# Substitutions in an antibody Fv against a bacterial DNA-binding domain protein

The binder covers a patch of helices and loops where arginines border a nonpolar cluster of leucine, tryptophan and proline. This surface belongs to a methylated-DNA-[protein]-cysteine S-methyltransferase DNA binding domain-containing protein from Gammaproteobacteria. All structures and binding effects are computed, not measured.

Target: MTDRTVFYQTLAGIPQGYYTSYGRLADLCGVHVRQVQAWLRTLPRDTELPWFRIINSQRKITEHPGAPRQYQRLAEEGLIPDDRGRFPLDRYWPTSAPAGQNIKETQVRS

Starting Fv: VH: QVQLKQSGPGLVQPGGSLSITCTVSGFSLTSYDVHWVRQSPGKGLEWLGVITDLGSTAYNTPFTSRLSINKDNSKSQVFFKMNSLQSNDTAIYYCARDNGPIYYNIDYWGQGTLVTVSA VL: DIQMTQSPVILSVSPGERVSFSCRASQSIDDVLHWYQQRTNGSPRLLIKYADILESGIPSRFSGSGSGTDFTLSINSVESEDIADYYCQQGDGTKATFGAGTKLELK

Predicted starting complex, target first:
Amino acid sequence: MTDRTVFYQTLAGIPQGYYTSYGRLADLCGVHVRQVQAWLRTLPRDTELPWFRIINSQRKITEHPGAPRQYQRLAEEGLIPDDRGRFPLDRYWPTSAPAGQNIKETQVRS
Amino acid sequence: QVQLKQSGPGLVQPGGSLSITCTVSGFSLTSYDVHWVRQSPGKGLEWLGVITDLGSTAYNTPFTSRLSINKDNSKSQVFFKMNSLQSNDTAIYYCARDNGPIYYNIDYWGQGTLVTVSA
Amino acid sequence: DIQMTQSPVILSVSPGERVSFSCRASQSIDDVLHWYQQRTNGSPRLLIKYADILESGIPSRFSGSGSGTDFTLSINSVESEDIADYYCQQGDGTKATFGAGTKLELK
């Protein structure tokens, strides 16, 4: 009940021009990734929630029926993948991930 | 009310072309995808392709060379055209709406168009 | 392509009995499995979406279960209006694929 409300609020809170992963969204919502996946796929077509801002942990769009629409919606926000299909690391939200101590310093380039 | 109404039945000679118009109401073609599926006694339900809200298309592999799906958003019409029909293309052809932004989730179907390819 | 196998081909039951339809996918499709009813001379009608979610307006005697590769549609008390063909369809792949169907008939 409250878990699904937290999911809606968290999803809606991903800023335009940014994206996150299924795993990070699950962490932010305090649920298993399978629950986030189930909630995303049952969203109605007319949703205003930014479902398209969720990609995999490798920063790629997973092959699925809505992938062309997802590419288009992200491109409209200035998010273009590289030639390997990876989206820009500096747009991976939140830009300051929760504490993971030493590894965070080596991942930050800007 | 969501409705998909299809143009009437067709008789096609071998090697001929098939055209079906799907007129939709109760939703906008700028907001929903439309699939085409056919049904025959030999192969059952067979997915043919989809046209998205943005106008892009995907076709099932056996049909890529002879199938064309187009639409006119302002007229609420989707156009299905298939060339080079043979007797095994005899089927009921459906247009159907997709309600899923991520995965296919077909929810409303047209009434079907019977297409007979004479031997 | 993802193949969908339905069994049995025909189910014959008495009114009021519980009936179950089986659908198997050739690879995992998580829960992206939909069930359709088709009455004679009718178009397919969505009953269950995403394995276990009842479509609006569908009677509560219908239910679905399963995930991965094995899925079940159940009618807990069959009524005469339930005489139809039943199809499963996967929506996980870039191509939709359907099972061959199960015919429900009353004794």

H: and L: mark heavy- and light-chain residues, numbered sequentially along each chain, and unprefixed residues belong to the target. Initially, CDR-H3 lies against L40, R41, R45, W51 and the H64–G66 stretch. Other heavy-chain loops reach R45, R69 and Q72, while the light chain meets R41, T42 and E63. Each mutant is built on and compared with the reference, the best design so far.

## 1. L:G91Q

L:G91Q scores far below the reference. The CDR-L3 glycine only grazes P65, and the glutamine mutant has no reliable pose. So little contact does not explain so large a loss.

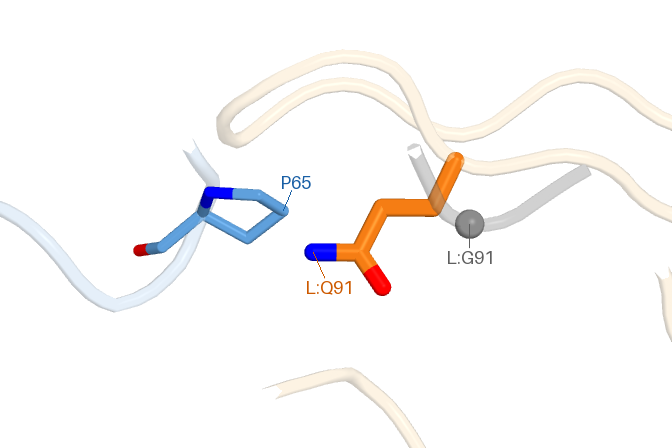
L:G91Q overlaid on the earlier design's pose near P65, with the old side chain gray, the new one orange and target residues blue. Here and below, any dashes link polar atoms that lie close in one sampled model; a bond that most other predictions lack is treated as absent in the text.

## 2. L:D31E

Predicted affinity is essentially unchanged with L:D31E. The CDR-L1 aspartate rests against R41 and forms a salt bridge with it. The longer glutamate keeps the bridge but not the packing, suggesting that charge matters more here than exact fit.

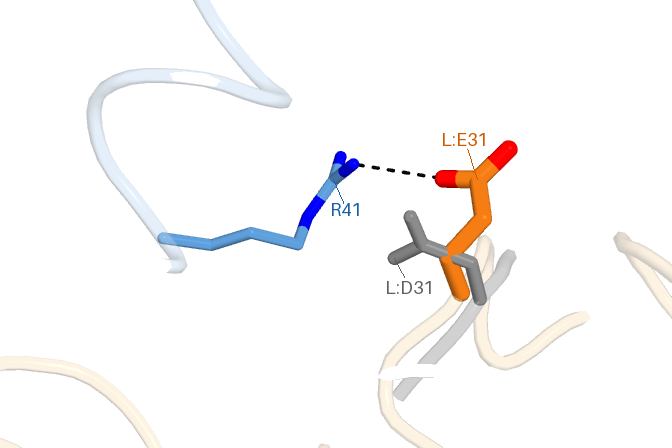
L:D31E beside target R41.

## 3. L:Y50R

With L:Y50R, the modelled interface deteriorates sharply. The CDR-L2 tyrosine lies against R41 and T42 and hydrogen-bonds to the R41 backbone. The mutant cannot be placed with confidence, plausibly because arginine removes the aromatic face and brings positive charge next to R41.

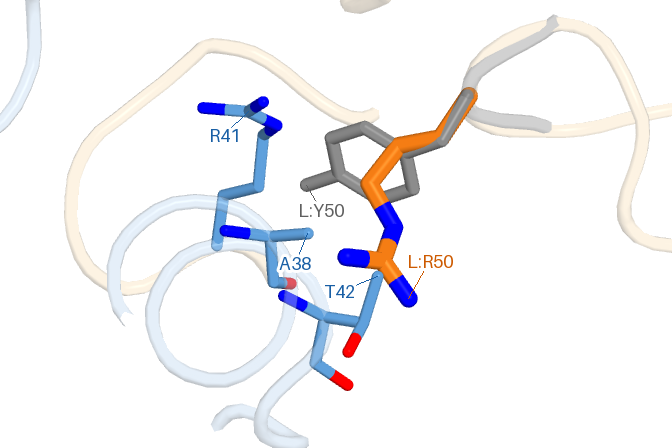
L:Y50R overlaid on the earlier design's pose, with A38, R41 and T42.

## 4. H:Y103G

H:Y103G makes the modelled interaction much weaker. This CDR-H3 tyrosine packs against R41, H64 and P65, spanning a helix and a loop of the target. Glycine offers no side chain to fill that space and may also loosen CDR-H3, and no dependable pose emerges.

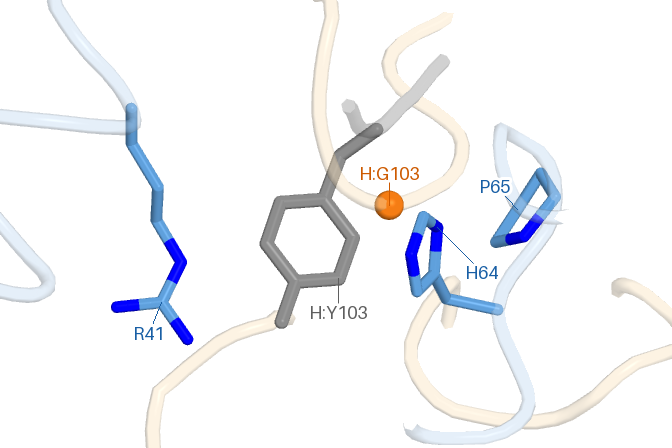
H:Y103G with R41, H64 and P65.

## 5. H:N99D

Predicted affinity is lower for H:N99D. The CDR-H3 asparagine shares a backbone-to-backbone hydrogen bond with R45, whereas the aspartate mutant has an uncertain pose. A nearby arginine is apparently not enough to make an acid useful.

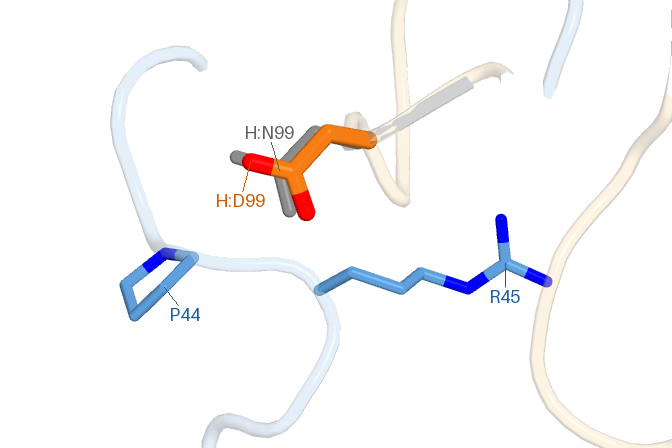
H:N99D near P44 and R45.

## 6. H:N99S

H:N99S scores below the reference. Serine only brushes P44 and R45, and the backbone hydrogen bond is gone. Since serine has the same backbone atoms, the asparagine side chain may help position the loop for that bond.

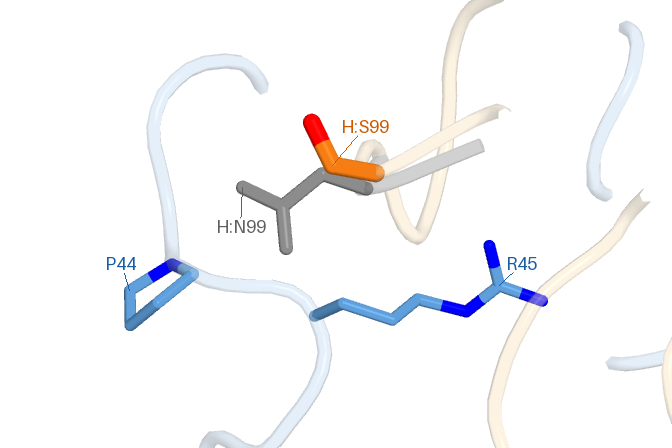
H:N99S alongside P44 and R45.

## 7. H:N99T

The modelled interaction also gets weaker with H:N99T, and no reliable pose shows whether the bond to R45 survives. Acidic, small and branched replacements all fall short, which points to a specific role for the asparagine amide.

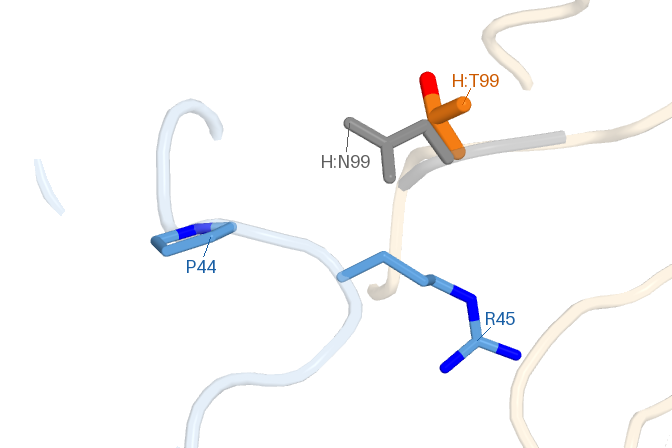
H:N99T next to P44 and R45.

## 8. H:P101V

H:P101V improves the modelled interface and becomes the reference. The CDR-H3 proline packs against R45 and W51, with its backbone hydrogen-bonded to R69. Valine keeps these contacts and also reaches L43. Its compact, branched side chain probably fills this largely nonpolar recess better.

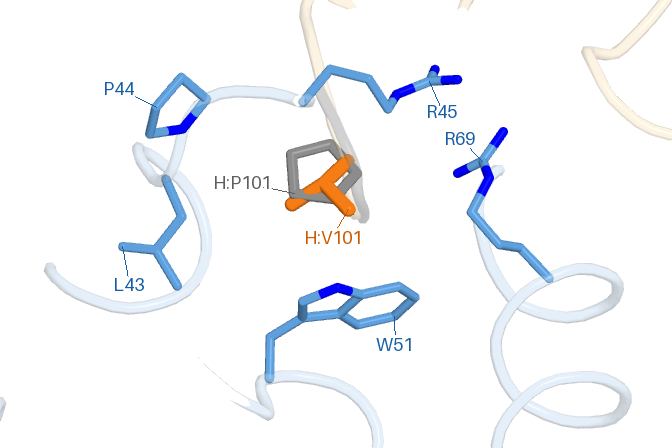
H:P101V among L43, P44, R45, W51 and R69.

## 9. L:G91K

L:G91K scores level with the reference and is not retained. Like glycine, lysine makes only marginal contact with P65, and elsewhere L:D31 stops packing against R41. Tolerance of lysine argues against size alone as the cause of the glutamine result, although the references differ.

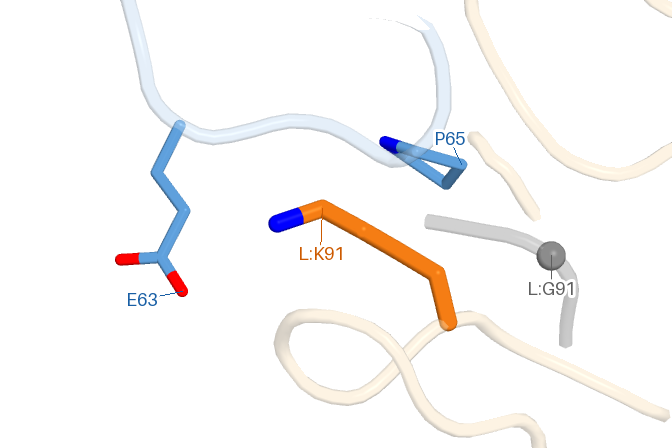
L:G91K near E63 and P65.

## 10. H:L54K

Predicted affinity hardly moves with H:L54K. Both leucine and lysine at this CDR-H2 position rest against Q72. The methylene chain of lysine can presumably stand in for leucine, while its charge finds no partner.

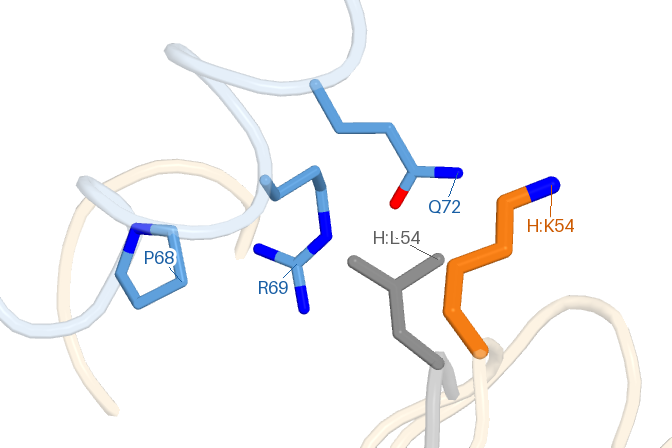
H:L54K with P68, R69 and Q72.

## 11. H:V101F

H:V101F gives a much lower predicted affinity. Valine fits against L43, R45 and W51, but the phenylalanine mutant has no trustworthy pose. The ring is probably too large for the recess, so hydrophobicity alone does not suffice.

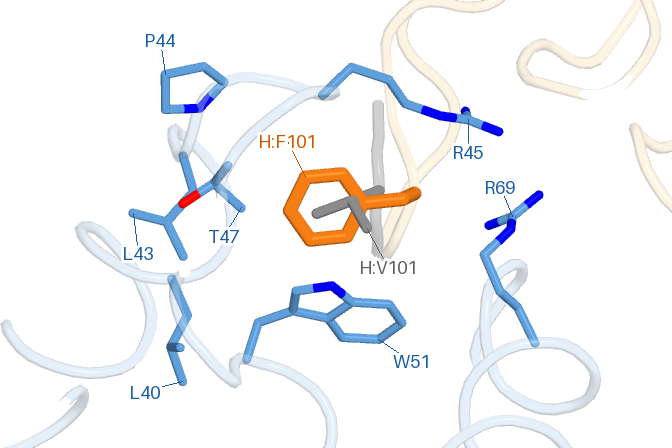
H:V101F amid L40, L43, R45, W51 and R69.

## 12. H:Y104F

The modelled interface deteriorates with H:Y104F. Both aromatic rings pack against P65 from this CDR-H3 position, so the target contacts do not explain the loss. The tyrosine hydroxyl may instead support the binder's own structure.

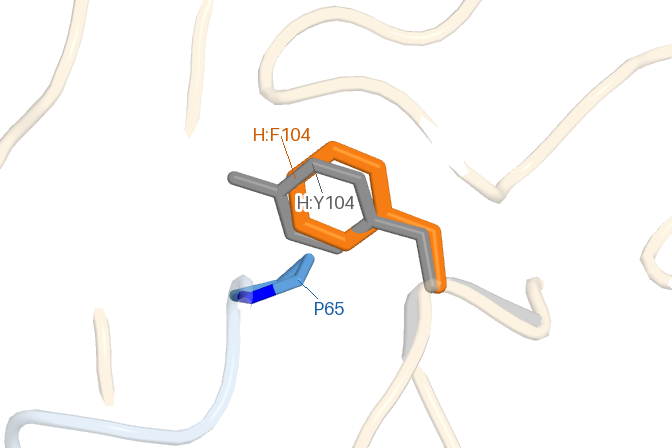
H:Y104F beside P65.

## 13. H:D53S

H:D53S leaves the modelled interaction about as strong as before and is not carried forward. In the reference, this CDR-H2 aspartate forms salt bridges with R45 and R69, which serine scarcely reaches. The bridges may add little because H:D33 already pairs with both arginines.

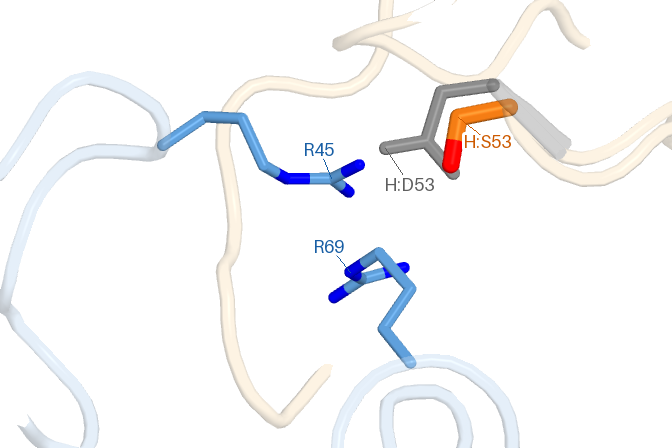
H:D53S with R45 and R69.

## 14. H:V101G

H:V101G scores far below the reference. The backbone hydrogen bond to R69 survives, but the packing against L43, R45 and W51 disappears. Together with the phenylalanine mutant, this suggests a recess that needs filling yet has limited room.

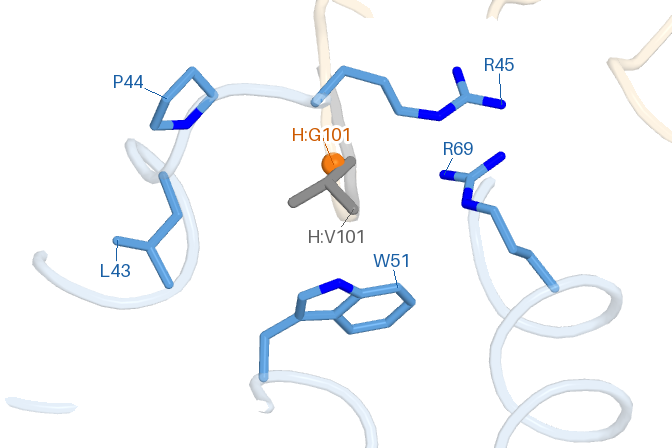
H:V101G with L43, P44, R45, W51 and R69.

## 15. L:D92V

Predicted affinity is higher with L:D92V, which joins H:P101V in a new reference. Aspartate and valine at this CDR-L3 position are both only in glancing contact with P65. Elsewhere, the H:N99 side chain gains a hydrogen bond to the R45 backbone, and H:V101 no longer packs against L43. The benefit therefore seems indirect, perhaps arising from a small shift in how CDR-H3 sits.

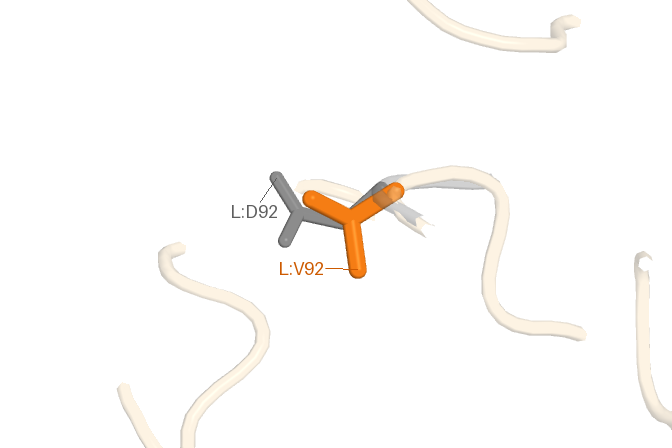
L:D92V, with no target residue close enough to be drawn.

## 16. H:T52D

H:T52D makes the modelled interaction weaker. Neither threonine nor aspartate at this CDR-H2 position touches the target consistently, so the contacts offer no explanation. A further negative charge next to H:D53 might disturb the loop.

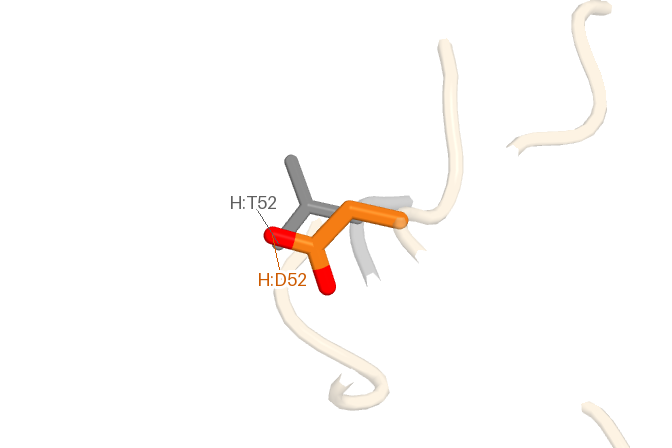
H:T52D, with no target residue within drawing range.

## 17. L:D52N

With L:D52N, predicted affinity stays about the same, and the reference stands. This CDR-L2 position has no lasting target contact before or after the substitution, consistent with its charge being dispensable.

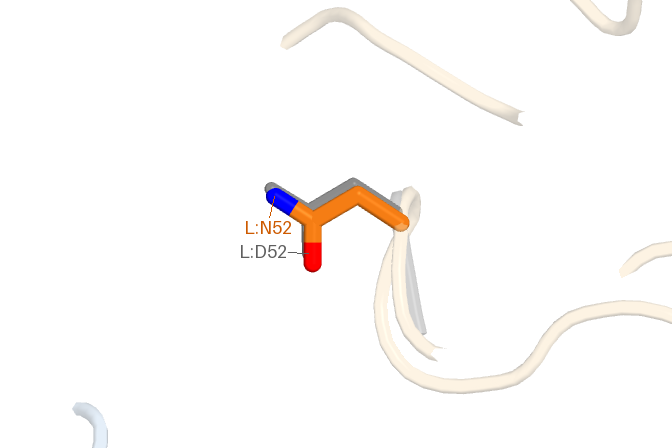
L:D52N, with no target residue near enough to show.

## Final design

The best design is H:P101V+L:D92V. It scores far above the starting Fv, and its interface is predicted with moderate confidence.

Final Fv: VH: QVQLKQSGPGLVQPGGSLSITCTVSGFSLTSYDVHWVRQSPGKGLEWLGVITDLGSTAYNTPFTSRLSINKDNSKSQVFFKMNSLQSNDTAIYYCARDNGVIYYNIDYWGQGTLVTVSA VL: DIQMTQSPVILSVSPGERVSFSCRASQSIDDVLHWYQQRTNGSPRLLIKYADILESGIPSRFSGSGSGTDFTLSINSVESEDIADYYCQQGVGTKATFGAGTKLELK

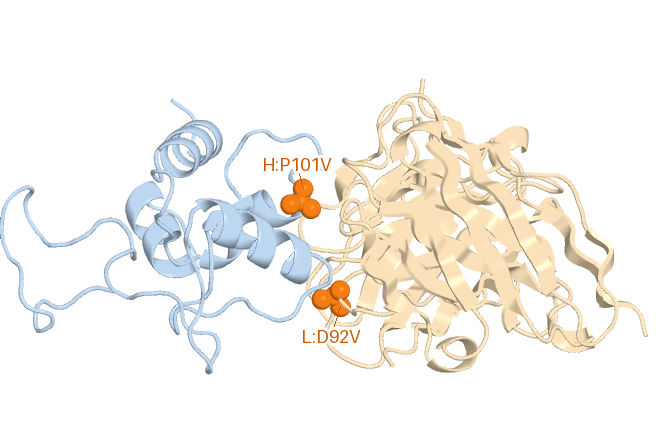
The final complex, with the target pale blue, the binder pale orange and the side chains that differ from the start as orange spheres.

## What the target wants from a binder

The predictions favor an interface carried by CDR-H3. They call for asparagine at H:99, bonded to the R45 backbone, and a compact nonpolar residue at H:101 against R45 and W51, with valine the best of those tried. Tyrosines are preferred at H:103, across R41, H64 and P65, and at H:104, on P65. H:I102 packs against L40, W51 and H64 and H:D33 bridges R45 and R69, but neither is tested by substitution.

In the light chain, the predictions favor tyrosine at L:50 against R41 and T42, and valine over aspartate at L:92. Either acid at L:31 pairs with R41, while H:53, H:54 and L:52 each tolerate the change tried.

The models argue against emptying or overfilling the recess at H:101, stripping the ring from H:103 or the hydroxyl from H:104, and placing arginine at L:50 or glutamine at L:91. Despite the target's arginines, added acids at H:52 and H:99 also lower predicted affinity.